The binder covers one face of a glutaredoxin from Lachnospiraceae: the exposed side of a helix, with a neighbouring strand and loop. This surface mixes nonpolar side chains with polar and charged ones. The binder is an antibody Fv, made of heavy (HC) and light (LC) variable domains.

Target sequence: MRVTLIGSHLCPDTVAAMNRLLAEGAEIEYKDILSCHRDLREYLNLRDNSPVFDEVRGTDRLGVPCFITEDGTVTLDIADVLGHR

Starting binder: VH: DVQLQESGPSLVKPSQTLSLTCSVTGDSIARTQWSWIRKFPGNRLEYMGFVMPGGIPLYNPSLKSRISITRDTSKNQYYLDLNSVTTEDTATYYCANLVKFYWGQGTLVTVSA VL: DIVLTQSPATLSVTPGNSVSLSCRASQSVSDVLHWYQQKSHESPRLLIKYASQLASGIPSRFSGSGSGTDFTLSINSVETEDFGMYFCQQQDGVSTTFGGGTKLEIK

Folding the sequences together gives this model.
């Protein structure tokens, strides 16, 4: 399976999700919000506009790791990604 | 099949930099994580660090001032540099993928005057 | 830092008997704990991944159990090929650590 993983190398949950997905045989396109502005802008567009982030907006939570499945589904729950196998 | 092979000097003098190469065949290094682990005399294993997909390294804090892990995706190799070594750095060094569980054969590096 | 404490340090066993090796984590690692066997002059060989999943090609006499902080590797009817070092390893997040090992030796 192929998945886009958006997160931060300083976030333990991002690294754990990356390792679990790799262990399950996923092909990961990893985007790091602390490493370049392009990845940060892609994340901000999702956080600002996606209904998945409704409960994140207005809080001090970032909502990372964030997953985009191959069919374009945005989710914050790794179980949704592992279920699409 | 994926294979990992460590290469580099077997003897390094104190205060020098220990430099190792891991050559990977059977998989592209660009899209998964790659680690360095060492085993001291007395059978203690120490995780040294890894490089993420995309090339960002994460290091064991105990080594952070001395360690560098880099990669060259065109050669399908990744590297360990450990600066300012002492005899306490004598160990068998392994390259590994700790999510797919591939390990190299290990290479003994002795730090001795 | 998550410390993994393995016990006993050495376990002497007669082939044919069964044994259990303990790995205790200083804080929860959920199920992200792996077991390896390492014989002299060899690289580690994965036995059990994610606490209880038998690795490919590993005999069914090996099994793993536990979650959180307390983990056990069991070997039913130890064979002579099983003697060597056994390590647990955790990888919950950015933290990766190994246990101190248990030496399994012939009694």
């Amino acid at each position: 399976m192929r998945v886009t993983l958006i997160g931060s190398h300083l976030c333990p949950d991002t690294v754990a999700a990356m390792n679990r997905l790799l262990a399950e045989g996923a092909e990961i396109e990893y985007k790091d919000i602390l490493s370049c502005h392009r990845d940060l802008r892609e994340y901000l567009n999702l956080r600002d506009n996606s209904p998945v982030f409704d409960e994140v907006r207005g809080t001090d939570r970032l909502g990372v790791p964030c997953f985009i499945t191959e069919d374009g589904t945005v989710t914050l729950d790794i179980a949704d990604v592992l279920g699409h196998r | 099949d994926v294979q990992l092979q460590e290469s580099g000097p077997s003897l390094v003098k104190p205060s020098q930099t220990l430099s190792l190469t891991c050559s990977v065949t059977g998989d592209s290094i660009a899209r998964t994580q790659w680690s360095w682990i060492r085993k001291f005399p007395g059978n203690r294993l120490e995780y040294m660090g890894f490089v993420m997909p995309g090339g960002i390294p994460l290091y064991n804090p105990s080594l952070k001032s001395r360690i560098s892990i880099t990669r060259d995706t065109s050669k399908n190799q990744y590297y360990l540099d450990l600066n300012s070594v002492t005899t306490e750095d004598t160990a068998t060094y392994y390259c590994a993928n700790l999510v797919k569980f591939y390990w190299g054969q290990g290479t003994l590096v002795t730090v001795s005057a | 830092d998550i410390v993994l404490t393995q016990s006993p340090a050495t376990l002497s066993v007669t082939p044919g008997n069964s044994v259990s090796l303990s790995c205790r984590a200083s804080q929860s690692v959920s199920d992200v704990l792996h077991w390896y066997q390492q014989k002299s002059h060899e690289s580690p060989r994965l036995l059990i991944k994610y606490a209880s999943q038998l690795a490919s090609g590993i005999p069914s006499r090996f099994s793993g159990s536990g979650s959180g902080t307390d983990f056990t590797l069991s070997i039913n009817s130890v064979e002579t090929e099983d003697f060597g070092m056994y390590f647990c390893q955790q990888q919950d997040g950015v933290s990766t650590t190994f246990g101190g090992g248990t030496k399994l030796e012939i009694k």

Numbering runs sequentially along each chain, without an antibody numbering scheme, and residues lacking an HC or LC label belong to the target. All structures and outcomes here are computed, not measured. Each variant is compared with the parent, the best design up to that point.

At the start, CDR-H2 lies across the target's H9, M18, Y30 and D32. HC T32 and HC V99 meet L22, and HC V99 also touches N19. LC V94 rests against V15, LC Y50 lies against R20 and A23, and LC D31 forms a salt bridge with R20.

What would you expect if HC L58->I were applied to the binder?

Prediction: Expect roughly unchanged binding. Leucine and isoleucine both touch the target's H9 from this CDR-H2 position. They are equally large and similarly nonpolar, so the branch point seems to matter little here. The parent stays.

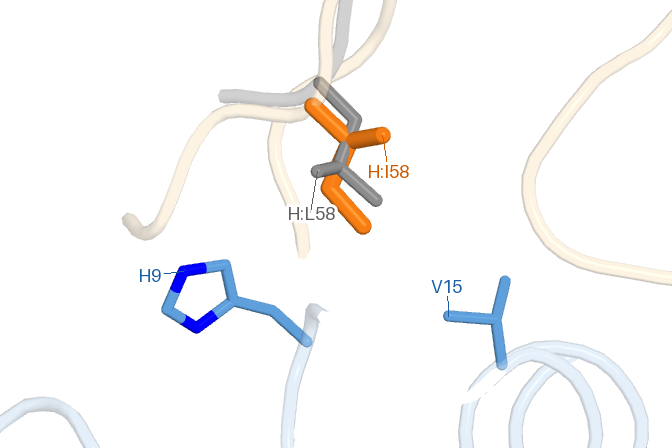
HC L58->I is shown near target H9 and V15, with the old side chain gray, the new one orange and target residues blue. These views use one predicted model apiece and draw its polar contacts as dashes; the text counts only contacts that most of the models share.

How would HC P53->L change the binder's engagement with the target?

Prediction: It strengthens engagement. The CDR-H2 proline reaches only M18, whereas leucine also meets L22, I28 and Y30. A longer nonpolar side chain probably covers this greasy patch between helix and strand more fully, outweighing the loss of HC F50's contact with M18 and HC L58's with H9. This variant becomes the parent.

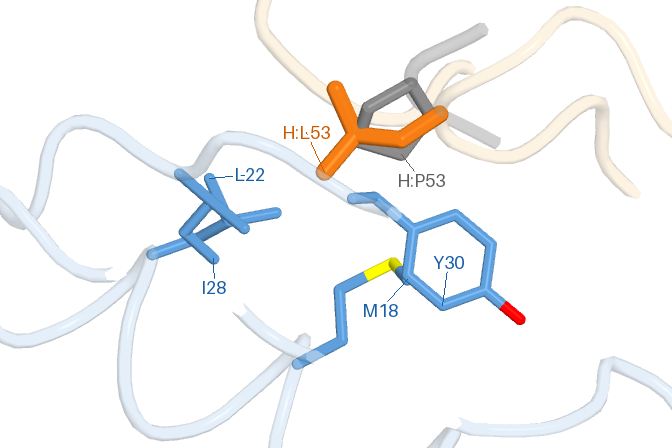
HC P53->L is shown with target M18, L22, I28 and Y30.

What consequence does HC V99->P have for binding?

Prediction: Binding becomes weaker. Proline keeps valine's contacts with N19 and L22, but HC L53 loses touch with L22. Its ring restricts the backbone, which may reshape CDR-H3 and disturb the fit nearby. The parent keeps valine.

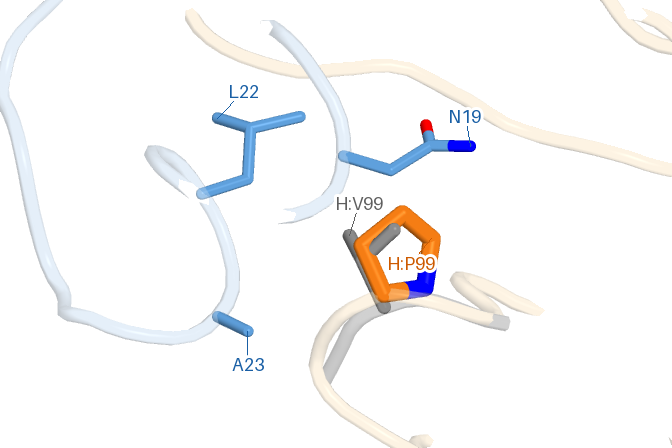
HC V99->P is shown with target N19, L22 and A23.

What would you expect from HC Q33->S + HC L53->F?

Prediction: Expect much weaker binding. In the parent, HC Q33 of CDR-H1 grazes N19 and L22, while HC L53 covers the patch around M18. The variant cannot be placed reliably on the target, so its contacts are unknown and neither change can be singled out. Both are dropped.

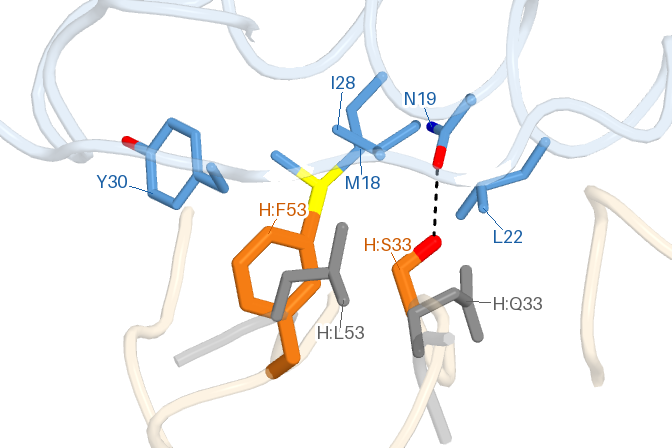
HC Q33->S + HC L53->F are shown with target M18, N19, L22, I28 and Y30.

How would HC V99->L affect engagement?

Prediction: It weakens engagement. Leucine still meets N19 and L22. HC Q33 gains a hydrogen bond to N19 and HC L58 reaches V15, but LC Y50 comes away from R20 and A23. The larger side chain may shift how the Fv sits, at the light chain's expense. The parent stays.

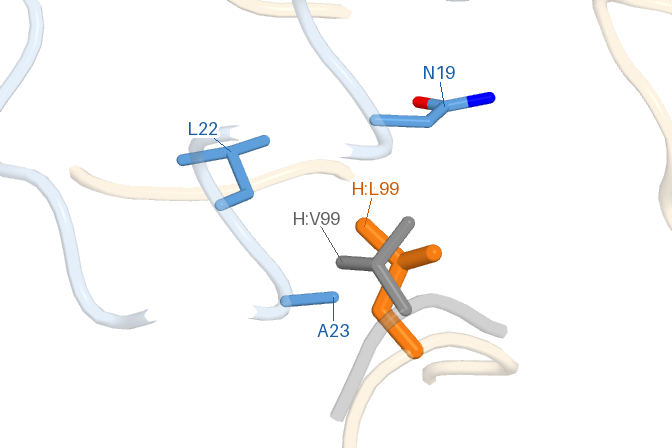
HC V99->L is shown with target N19, L22 and A23.

What does HC L53->M do to binding?

Prediction: Binding becomes weaker. Methionine retains M18, I28 and Y30 but misses L22, and a new hydrogen bond from HC Q33 to N19 does not make up the difference. Leucine's compact branch probably suits the patch better than a slender, flexible chain. Leucine is kept.

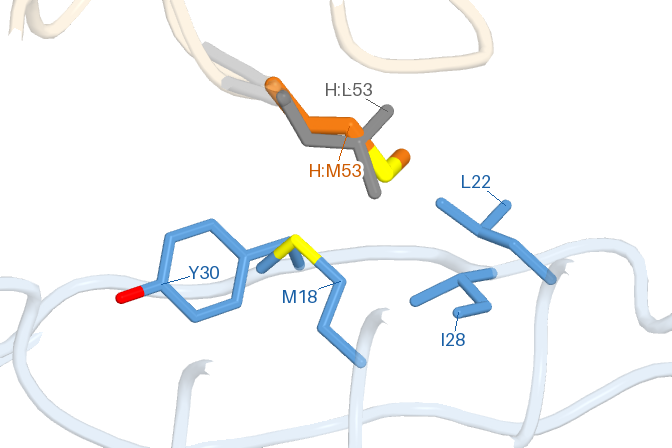
HC L53->M is shown with target M18, L22, I28 and Y30.

What would you expect if HC F50->R + HC L53->F were applied?

Prediction: Expect much weaker binding. HC F50 only brushes V15, while the arginine replacing it hydrogen-bonds to N19, as HC Q33 now does too. HC F53 touches the same residues as leucine, but HC M52 loses Y30. Burying a charge may be costly, or the new ring may crowd CDR-H2. Both variants carrying HC F53 fare badly, though neither isolates it. The parent stays.

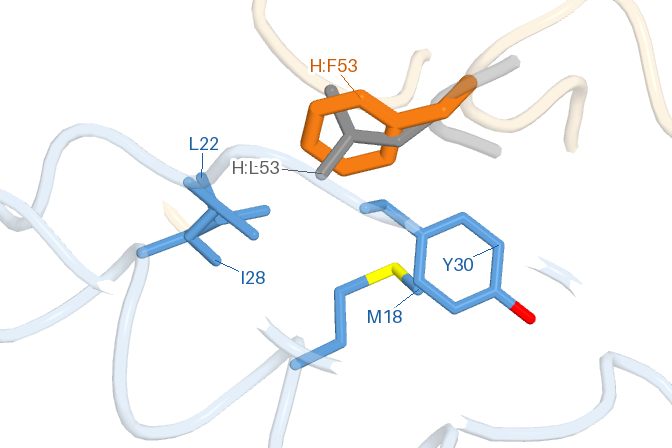
HC L53->F is shown with target M18, L22, I28 and Y30.

How would HC I56->V + HC V99->L change engagement?

Prediction: They weaken it greatly. Shortening HC I56 in CDR-H2 preserves contact with H9 but gives up D32. HC L99 still meets N19 and L22, yet HC T32 and HC L53 both lose L22, and LC Y50 loses R20, although LC V94 gains P12. HC V99->L alone costs less, which suggests that the shorter side chain at HC 56 adds to the damage. Neither change is kept.

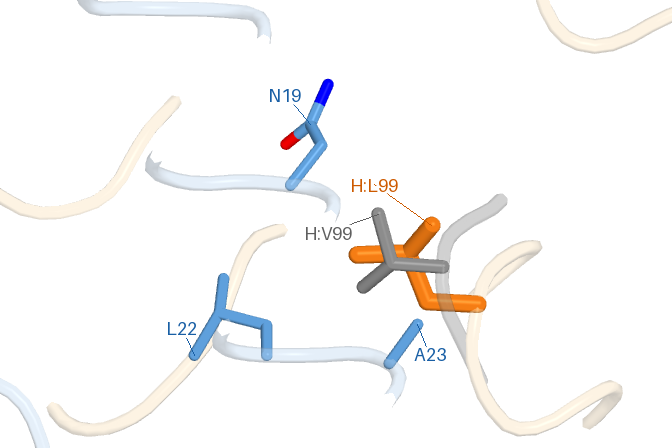
HC V99->L is shown with target N19, L22 and A23.

What consequence does LC G93->V have for binding?

Prediction: Binding becomes weaker. This CDR-L3 glycine lies lightly against P12, V15, A16 and N19. Valine grazes only P12, and LC Y50 loses R20. Having no side chain probably lets the loop approach the helix closely, while valine holds it off. Glycine stays.

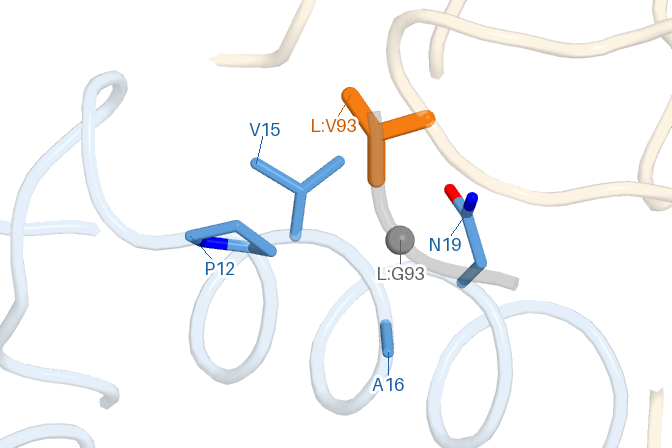
LC G93->V is shown with target P12, V15, A16 and N19.

What would you expect from LC V94->D?

Prediction: Expect stronger binding. Valine at this CDR-L3 position touches V15, and aspartate touches both V15 and P12. The wider contact may help, but no salt bridge or hydrogen bond appears, so the contacts do not explain why a charged residue suits these nonpolar neighbours. The variant becomes the parent.

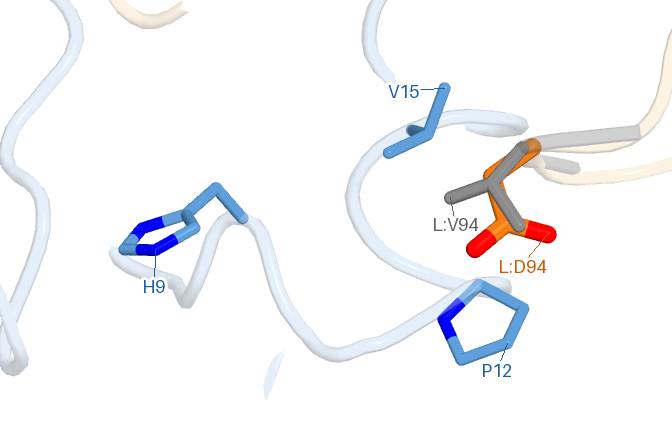
LC V94->D is shown with target H9, P12 and V15.

How would HC T32->M + HC Q33->N alter engagement?

Prediction: They strengthen it. In CDR-H1, methionine keeps threonine's contact with L22 and offers it a longer nonpolar side chain. Asparagine hydrogen-bonds to N19, which the parent's glutamine only skims. In CDR-H3, HC K100 gains a hydrogen bond to the backbone of A23. Any of these may contribute, and the credit cannot be divided between the changes. Both pass into the new parent.

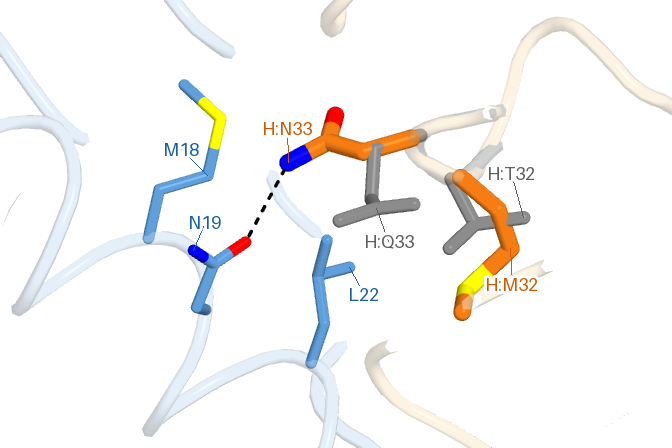
HC T32->M + HC Q33->N are shown with target M18, N19 and L22.

What does HC V99->H do to binding?

Prediction: Binding becomes much weaker. In this parent, valine fits against N19, L22 and A23. Histidine keeps N19 and L22 and adds a hydrogen bond to N19, but loses A23, and HC K100's bond to that residue's backbone also goes. The bulkier, polar ring probably pushes CDR-H3 away from the end of the helix. Valine stays.

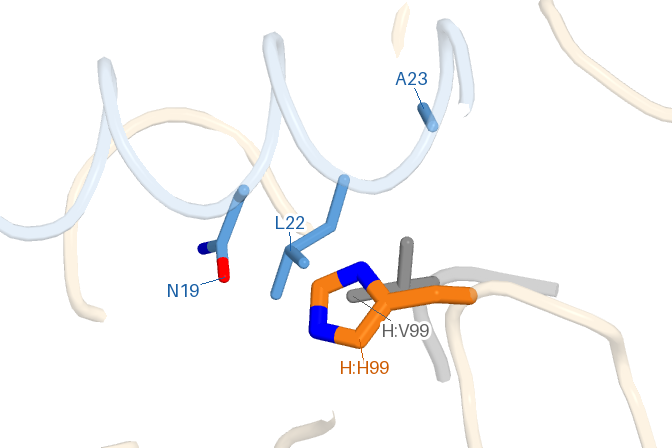
HC V99->H is shown with target N19, L22 and A23.

What would you expect if LC V32->M were applied?

Prediction: Expect roughly unchanged binding. Neither side chain makes a consistent contact with the target from this CDR-L1 position, so the extra length apparently has little to act on. The parent stays.

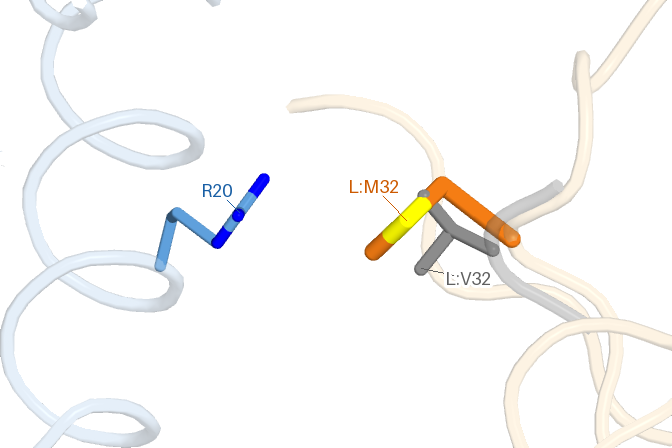
LC V32->M is shown near target R20.

How would HC N33->R + LC G93->R change engagement?

Prediction: They weaken it greatly. The changes replace the asparagine bonded to N19 and the glycine lying along the helix with long, charged side chains. Crowding is plausible at either site, but the model finds no trustworthy arrangement of the complex, leaving the cause open. Neither change is kept.

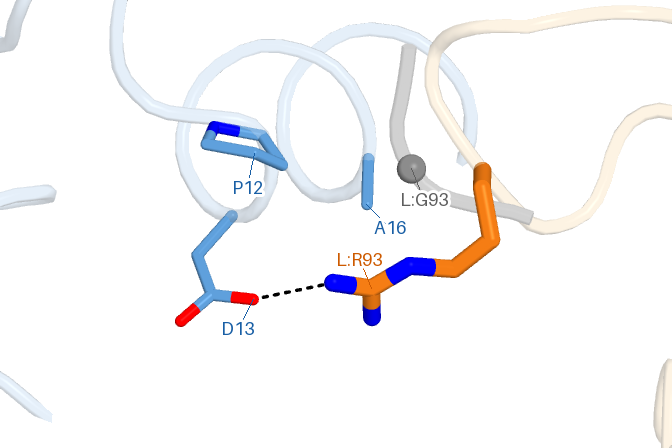
LC G93->R is shown with target P12, D13 and A16.

What consequence does HC V99->K + LC D94->I have for binding?

Prediction: Binding becomes much weaker. The parent's HC V99 meets N19, L22 and A23, and its LC D94 meets P12 and V15. The variant's position on the target is too uncertain to read contacts from. A poor fit for lysine would agree with the other replacements of HC V99, but isoleucine may share the blame. The parent stays.

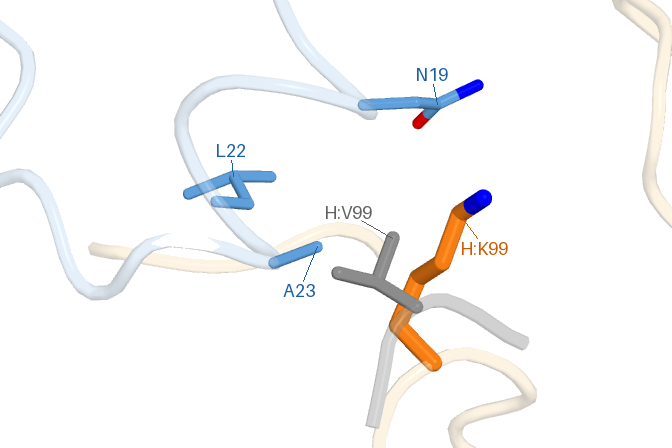
HC V99->K is shown with target N19, L22 and A23.

The best design overall carries HC T32->M + HC Q33->N + HC P53->L + LC V94->D. Its interface is modelled with confidence, and it is predicted to bind much more strongly than the starting binder.

Final binder: VH: DVQLQESGPSLVKPSQTLSLTCSVTGDSIARMNWSWIRKFPGNRLEYMGFVMLGGIPLYNPSLKSRISITRDTSKNQYYLDLNSVTTEDTATYYCANLVKFYWGQGTLVTVSA VL: DIVLTQSPATLSVTPGNSVSLSCRASQSVSDVLHWYQQKSHESPRLLIKYASQLASGIPSRFSGSGSGTDFTLSINSVETEDFGMYFCQQQDGDSTTFGGGTKLEIK

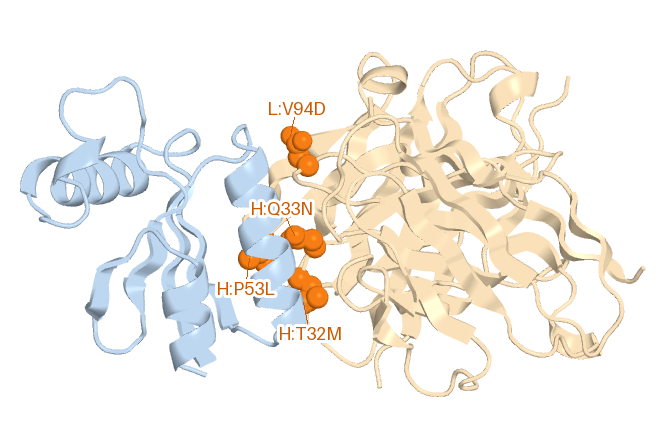
The whole final complex is shown with the target pale blue, the binder pale orange and the side chains that differ from the start as orange spheres.

The predictions favor a binder that covers the target's nonpolar patch with well-sized side chains. Leucine at HC 53 lies against M18, I28 and Y30 in the final model and does better than proline or methionine. Beside it, HC M52 spans H9, M18 and Y30, and HC I56 reaches H9 and D32.

Along the helix, the predictions favor a small, branched valine at HC 99 against N19, L22 and A23, with HC K100 bonded to the backbone of A23. Methionine at HC 32 and asparagine at HC 33 are favored as a pair, meeting L22 and hydrogen-bonding to N19. Near P12 and V15, glycine is preferred at LC 93 and aspartate at LC 94. HC 58 and LC 32 tolerate the nonpolar swaps tried.

The predictions argue against proline or larger residues at HC 99 and added bulk at LC 93. Less certainly, because they appear only in pairs, they disfavor phenylalanine at HC 53, a shorter side chain at HC 56, and new arginines or lysines facing the helix. A hydrogen bond to N19 is not enough on its own: several variants gain one while losing contacts nearby, and are predicted to bind more weakly.